A lone phenylalanine supplies the only aromatic ring in this site on V-type sodium ATP synthase subunit F, from Bacillota. It sits on a strand, near a helix carrying small, hydrophobic and basic side chains that leads into an acidic loop.

Target sequence: MKSVIISADNVTNLGMRLAGITGFVAKNEAEMRRAFKAATIDDTLGVVIITEEVFNTIKDEVTKHKDKGKKPLVVTIPGRKGLEDKDFLMKYIKGSIGIKVD

Starting nanobody sequence: QVKLQESGGGLVQPGESLTLSCAVSVRLSEFIKLGWYRQAPGKQREMVASILLDWLENYLDSVKGRFTVSRDNTKNTVKLQMNSLKPEDTAIYYCNAVLLSDDEVYDYWGQGTQVTVSS

Co-folded model of the target and the binder:
Amino acid sequence: MKSVIISADNVTNLGMRLAGITGFVAKNEAEMRRAFKAATIDDTLGVVIITEEVFNTIKDEVTKHKDKGKKPLVVTIPGRKGLEDKDFLMKYIKGSIGIKVD
Amino acid sequence: QVKLQESGGGLVQPGESLTLSCAVSVRLSEFIKLGWYRQAPGKQREMVASILLDWLENYLDSVKGRFTVSRDNTKNTVKLQMNSLKPEDTAIYYCNAVLLSDDEVYDYWGQGTQVTVSS
């Protein structure tokens, strides 16, 4: 079983990709819904990770899927709003992409 | 109209390689999933490889490391590179494309191309 992430920002997606989790960066609500629907019809996925921004945008569809109790399992993680600390954000970026920012 | 046309099948010896191509009549970005299925005589059609939304590739366990699926958005083609072919890979190979339109899912299939690996 594989896991994927759907996010609205490049930083979160890059961090997950460096951890071995493939992801999609959705630029608008339509892309979020399309990516989520695609993930729900793929039998190979066990877990779909979405950021809080994505969840809040497509909450109706995510809730409907969770109510069915079927795979994939949907896990919501904090997006970039927990990264308002500049030092934390720079550390996250450095750890995620392996580039020194001094 | 969505049309899929496979090519590149043939007869090969064990250990050889083939590249299958699937020409698609519309832009590949229209599809949420593209891939390859195969069906051997007397068996059910099985997924060989797929690409979900340009980002997630999946493979049948018995072909992992030997087969590679790819897409060329410029040429509107989906390819299956098949290396280290074995007699058990003998089958008709079908291109598949999955469209999402108005919350409905539509499957499109090519007519298939025969791959035969001599024993």

Nothing here is measured: the structures are predictions, and every binding outcome is inferred from them. Each round makes one or more swaps in the template, the best design so far.

## Round 1: D103Q

Asp103, in the binder's CDR3, only grazes target Lys37. The swap to glutamine is predicted to be neutral, so the template stays. Gln103 is just as peripheral, which probably explains why losing the charge matters little.

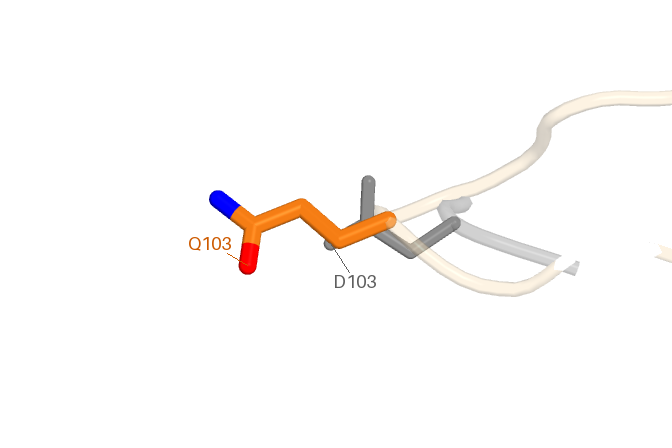
D103Q, with the old side chain gray and the new one orange; target residues, blue in close-ups, are too distant to appear here. These views use one predicted model apiece and draw its polar contacts as dashes; the text counts only contacts that most of the models share.

## Round 2: N58L and D107Y

Asn58 in CDR2 hydrogen-bonds to target Lys2 and Thr44, while Asp107 in CDR3 has no stable partner. The double swap scores above the template and replaces it.

Leu58 rests against target Leu45, and Tyr107 hydrogen-bonds to the backbone of target Ile41. Binder Lys33 also gains a salt bridge to target Asp42. Either swap could account for the improvement.

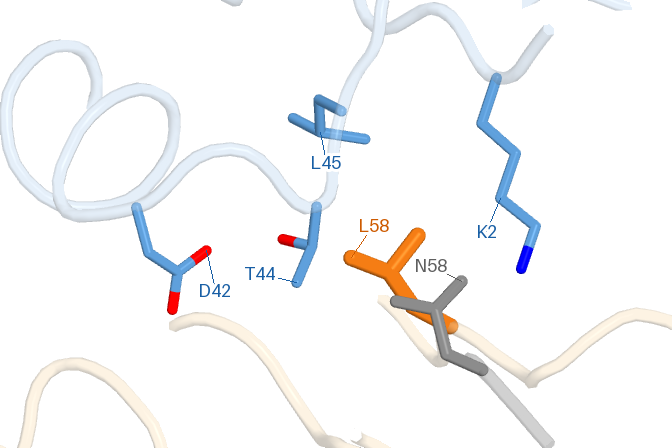
N58L beside target Lys2, Asp42, Thr44 and Leu45.

## Round 3: W55K

Trp55 in CDR2 lies against Gly23 and Phe24 on the target's strand. With lysine in its place, predicted affinity increases, and the swap is kept.

Lys55 still touches Phe24, while the salt bridge from binder Lys33 drops out, so the contacts do not readily explain the gain. A slender, flexible chain may fit beside the ring more easily than a bulky indole.

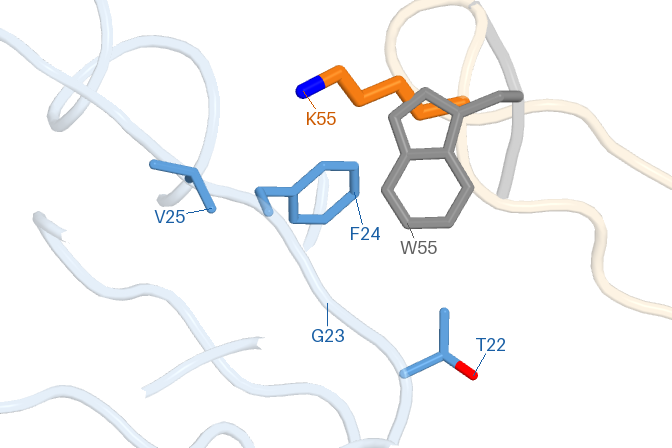
W55K with target Thr22, Gly23, Phe24 and Val25.

## Round 4: I32K and L100Q

Ile32 in CDR1 sits on the target's helix, touching Arg34, Lys37, Ala38 and Ile41, and Leu100 in CDR3 also meets Lys37. This pair ranks far lower and is discarded.

No reliable pose emerges, so the new contacts are unknown. Both swaps make hydrophobic side chains polar, and binder Lys32 would bring a positive charge near two basic target residues. Either effect could disrupt packing on the helix.

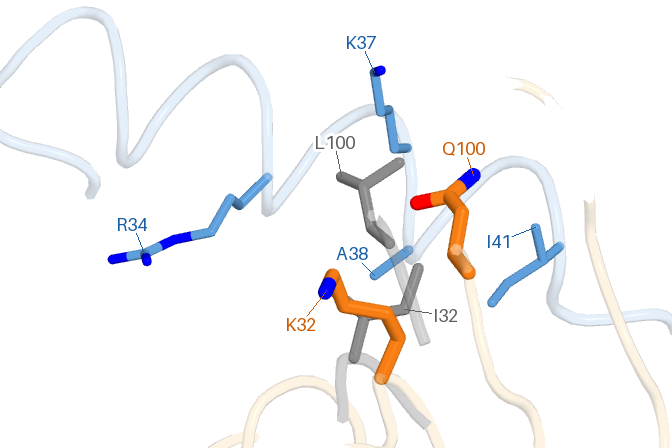
I32K and L100Q with target Arg34, Lys37, Ala38 and Ile41.

## Round 5: V98A, S101R and D103G

All three swaps lie in CDR3. Val98 leans on target Ile41, Ser101 makes no lasting contact, and Asp103 brushes target Lys37. The combination is computed to be favorable and becomes the template.

Ala98 and Gly103 scarcely reach the target, and Arg101 finds no steady partner. Elsewhere, binder Lys33 regains its salt bridge, binder Tyr37 hydrogen-bonds to target Asp43, and binder Leu52 meets target Ala38. The benefit may be indirect, and it cannot be assigned to one swap.

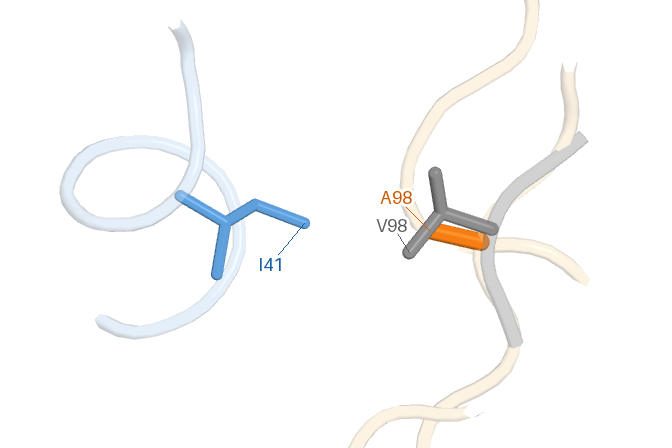
V98A next to target Ile41.

## Round 6: K33W and L56H

Lys33 in CDR1 touches target Ile41 and pairs with Asp42, while Leu56 in CDR2 contacts target Val4 and Phe24. The variant scores far below the template and is dropped.

The complex cannot be modelled with confidence. Tryptophan cannot form the salt bridge, and histidine puts a polar ring against a hydrophobic patch, so both are plausible causes.

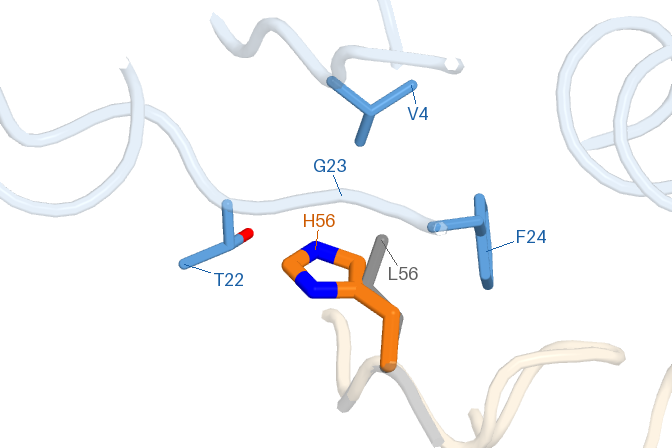
L56H laid onto the template's pose, with target Val4, Thr22, Gly23 and Phe24.

## Round 7: L58S

Leu58, introduced into CDR2 in round 2, contacts target Leu45. Serine here is predicted to be beneficial and is carried forward.

Ser58 hydrogen-bonds to target Lys2, as the original asparagine does, and the backbone of binder Phe31 gains a hydrogen bond to target Arg34. A small polar residue seems to suit the neighborhood of Lys2 better than leucine. Round 2's gain may therefore owe more to Tyr107, though that swap is not tested alone.

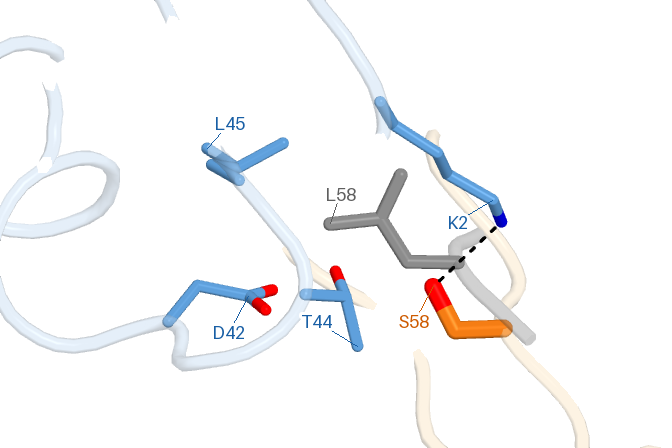
L58S among target Lys2, Asp42, Thr44 and Leu45.

## Round 8: K33E, L53M and V105L

Binder Lys33 pairs with target Asp42. Leu53 in CDR2 nestles among target Phe24, Ala35 and Ala38, and Val105 in CDR3 touches target Lys37 and Ile41. Predicted affinity decreases sharply, leaving the template unchanged.

The binder's placement is uncertain. Repulsion between its new Glu33 and target Asp42 is a likely contributor, although the two reshaped hydrophobic side chains may also fit poorly.

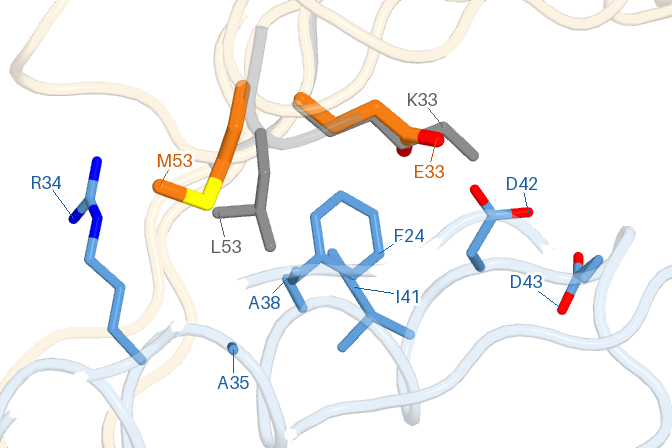
L53M and K33E overlaid on the template's pose, with target residues including Phe24, Ala35, Ala38 and Asp42.

## Round 9: L52N

Leu52 in CDR2 presses against target Ala38 and Asp42, where the helix gives way to the loop. Asparagine is predicted to be strongly deleterious and is not kept.

There is no trustworthy pose to inspect. Because asparagine is close to leucine in size but polar, this single swap suggests that the position needs a hydrophobic surface to cover Ala38.

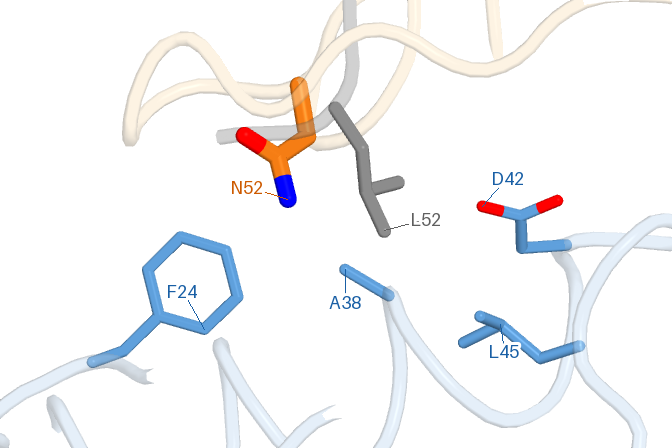
L52N with target Phe24, Ala38, Asp42 and Leu45.

## Round 10: K55G and Y107E

In the current template, binder Lys55 lies along target Thr22 and Phe24 and hydrogen-bonds to the Gly23 backbone. Binder Tyr107 now only skims target Ile41. Together the swaps rank much lower, and neither is retained.

Gly55 and Glu107 make no stable target contact, and the binder's Lys33 salt bridge disappears. Glycine probably gives up a useful hold on the strand, while glutamate may be unwelcome near the acidic loop.

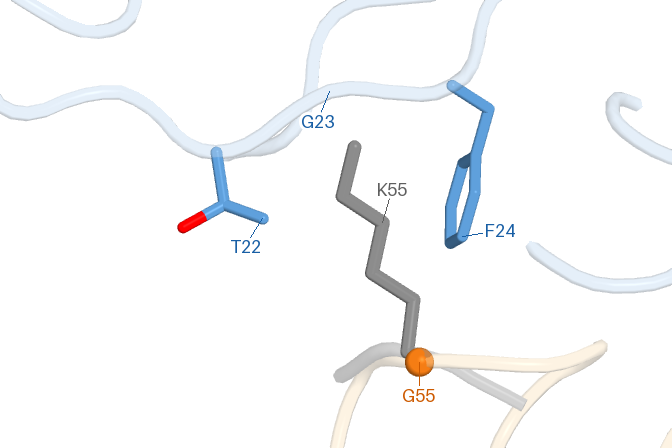
K55G beside target Thr22, Gly23 and Phe24.

## Round 11: E57I

Glu57 in CDR2 hydrogen-bonds to target Lys2 through its own backbone. The isoleucine variant scores about level with the template, which stands. Ile57 makes the same bond, consistent with a contact that depends little on the side chain.

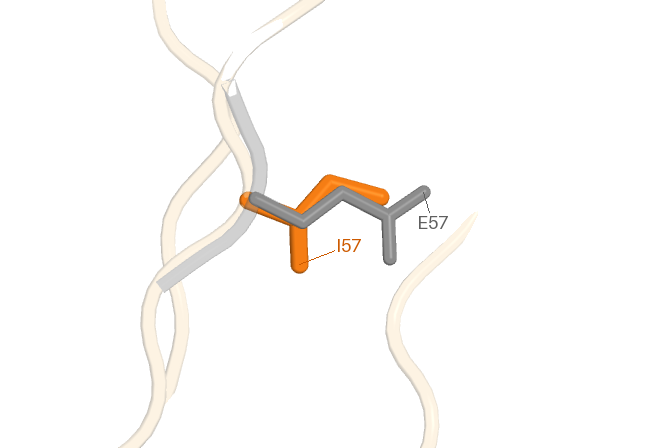
E57I, with no target residue near enough to be drawn.

## Round 12: S29D

The backbone of Ser29 in CDR1 hydrogen-bonds to target Arg34. Predicted affinity is essentially unchanged by aspartate, so serine stays. Asp29 preserves the bond but forms no salt bridge with the arginine, which may be why the added charge brings no benefit.

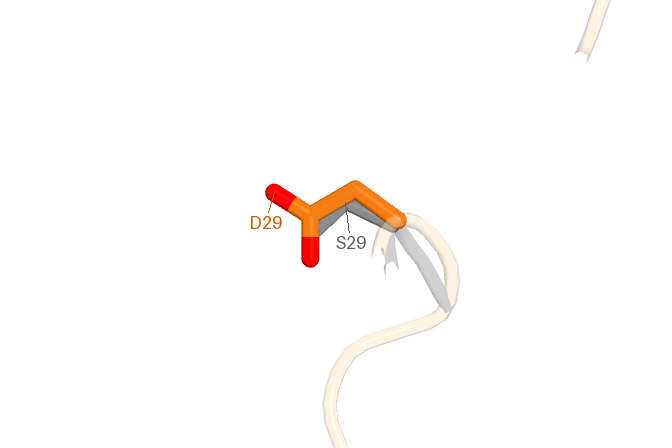
S29D, with no target residue within drawing range.

## Round 13: K33N and L53Y

Binder Lys33 supplies the salt bridge to target Asp42, and binder Leu53 fits against target Phe24, Ala35 and Ala38. The pair is computed to be highly unfavorable and is set aside.

Modelling yields no dependable arrangement. Asparagine removes the positive charge, and tyrosine may be too large for the space between strand and helix. Their effects cannot be separated.

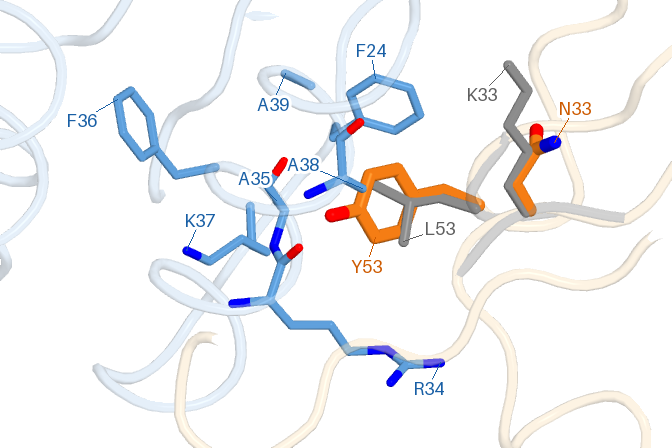
L53Y and K33N placed on the template's pose, with target Phe24 and Arg34 through Ala39.

## Round 14: S58F, A98L and L100M

Ser58 in CDR2 hydrogen-bonds to target Lys2. In CDR3, Ala98 hardly reaches target Ile41, and Leu100 rests on target Arg34 and Lys37. The triple swap scores far below the template and goes no further.

Phe58 trades the hydrogen bond for packing against target Lys2, Thr22 and Leu45, while the contacts at 98 and 100 persist. Binder Lys55 loses its hold on target Thr22 and Gly23. The bulky ring may be displacing CDR2, but the other swaps could contribute.

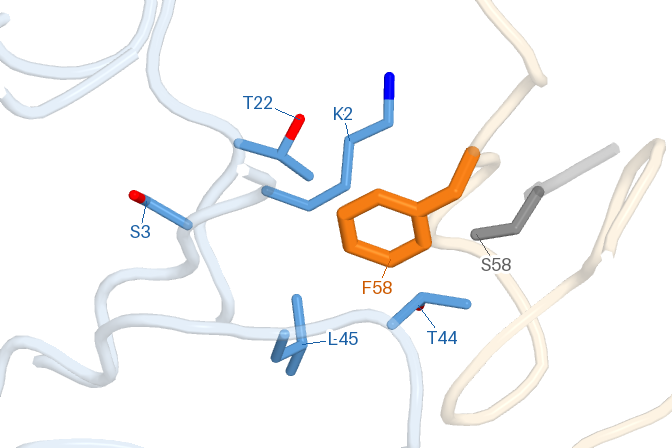
S58F with target Lys2, Ser3, Thr22, Thr44 and Leu45.

## Round 15: L52H

Binder Leu52, which contacts target Ala38 and Asp42, changes to histidine. The design ranks lower, and leucine remains.

His52 keeps both contacts and adds target Ile41, but the binder loses its Lys33 salt bridge and its Phe31 backbone bond. As with asparagine, a more polar side chain seems a poor match, although the penalty is smaller.

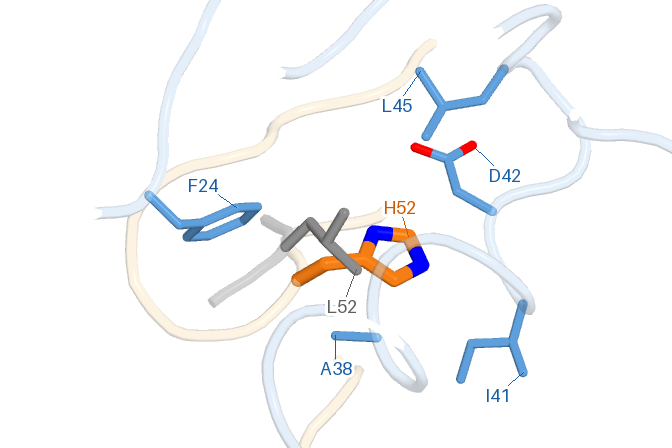
L52H among target Phe24, Ala38, Ile41, Asp42 and Leu45.

## Round 16: F31L

Phe31 in CDR1 uses its backbone to hydrogen-bond to target Arg34. Leucine is predicted to be neutral and is not adopted. The bond survives, suggesting that the aromatic ring adds little to the interface.

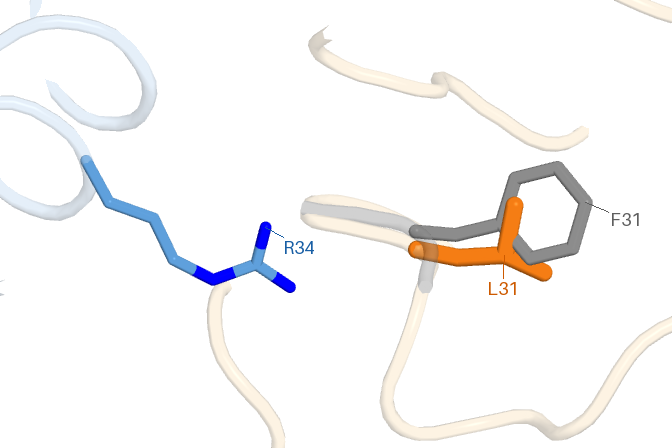
F31L next to target Arg34.

## What the predictions favor

The best design is the template from round 7, which ranks far higher than the start and has a confidently predicted interface. It carries W55K, N58S, V98A, S101R, D103G and D107Y.

Final sequence: QVKLQESGGGLVQPGESLTLSCAVSVRLSEFIKLGWYRQAPGKQREMVASILLDKLESYLDSVKGRFTVSRDNTKNTVKLQMNSLKPEDTAIYYCNAALLRDGEVYYYWGQGTQVTVSS

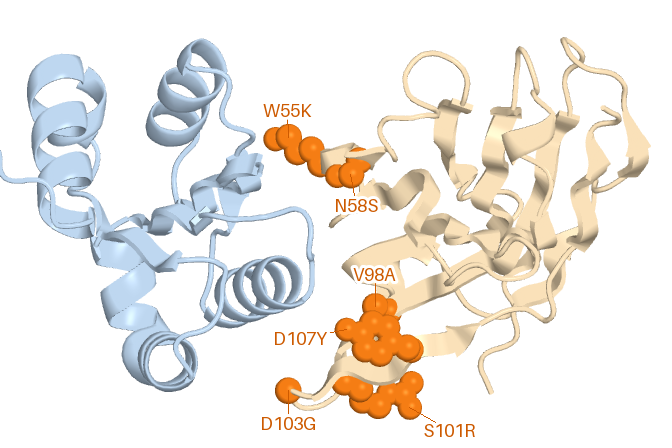
The final complex, with the target pale blue, the binder pale orange and side chains that differ from the start as orange spheres.

Along the target's helix, the predictions favor aliphatic side chains: binder Ile32, Leu52 and Leu53 around target Ala38, with binder Leu100 and Val105 against target Lys37. The evidence is cleanest for Leu52, since the others change only in combinations. Binder Lys33 complements target Asp42, and every variant replacing it ranks far lower, though always with other swaps present.

On the target's strands, the preferred binder residues are lysine at 55, beside target Phe24, and a small hydrogen-bonding serine at 58, facing target Lys2. Binder positions 29, 31 and 57 bond through their backbones and tolerate the swaps tried.

The predictions argue against polar residues at binder position 52. More tentatively, they disfavor polar replacements at 32, 56 and 100, aromatic bulk at 53 and 58, glycine at 55, and loss of the positive charge at 33.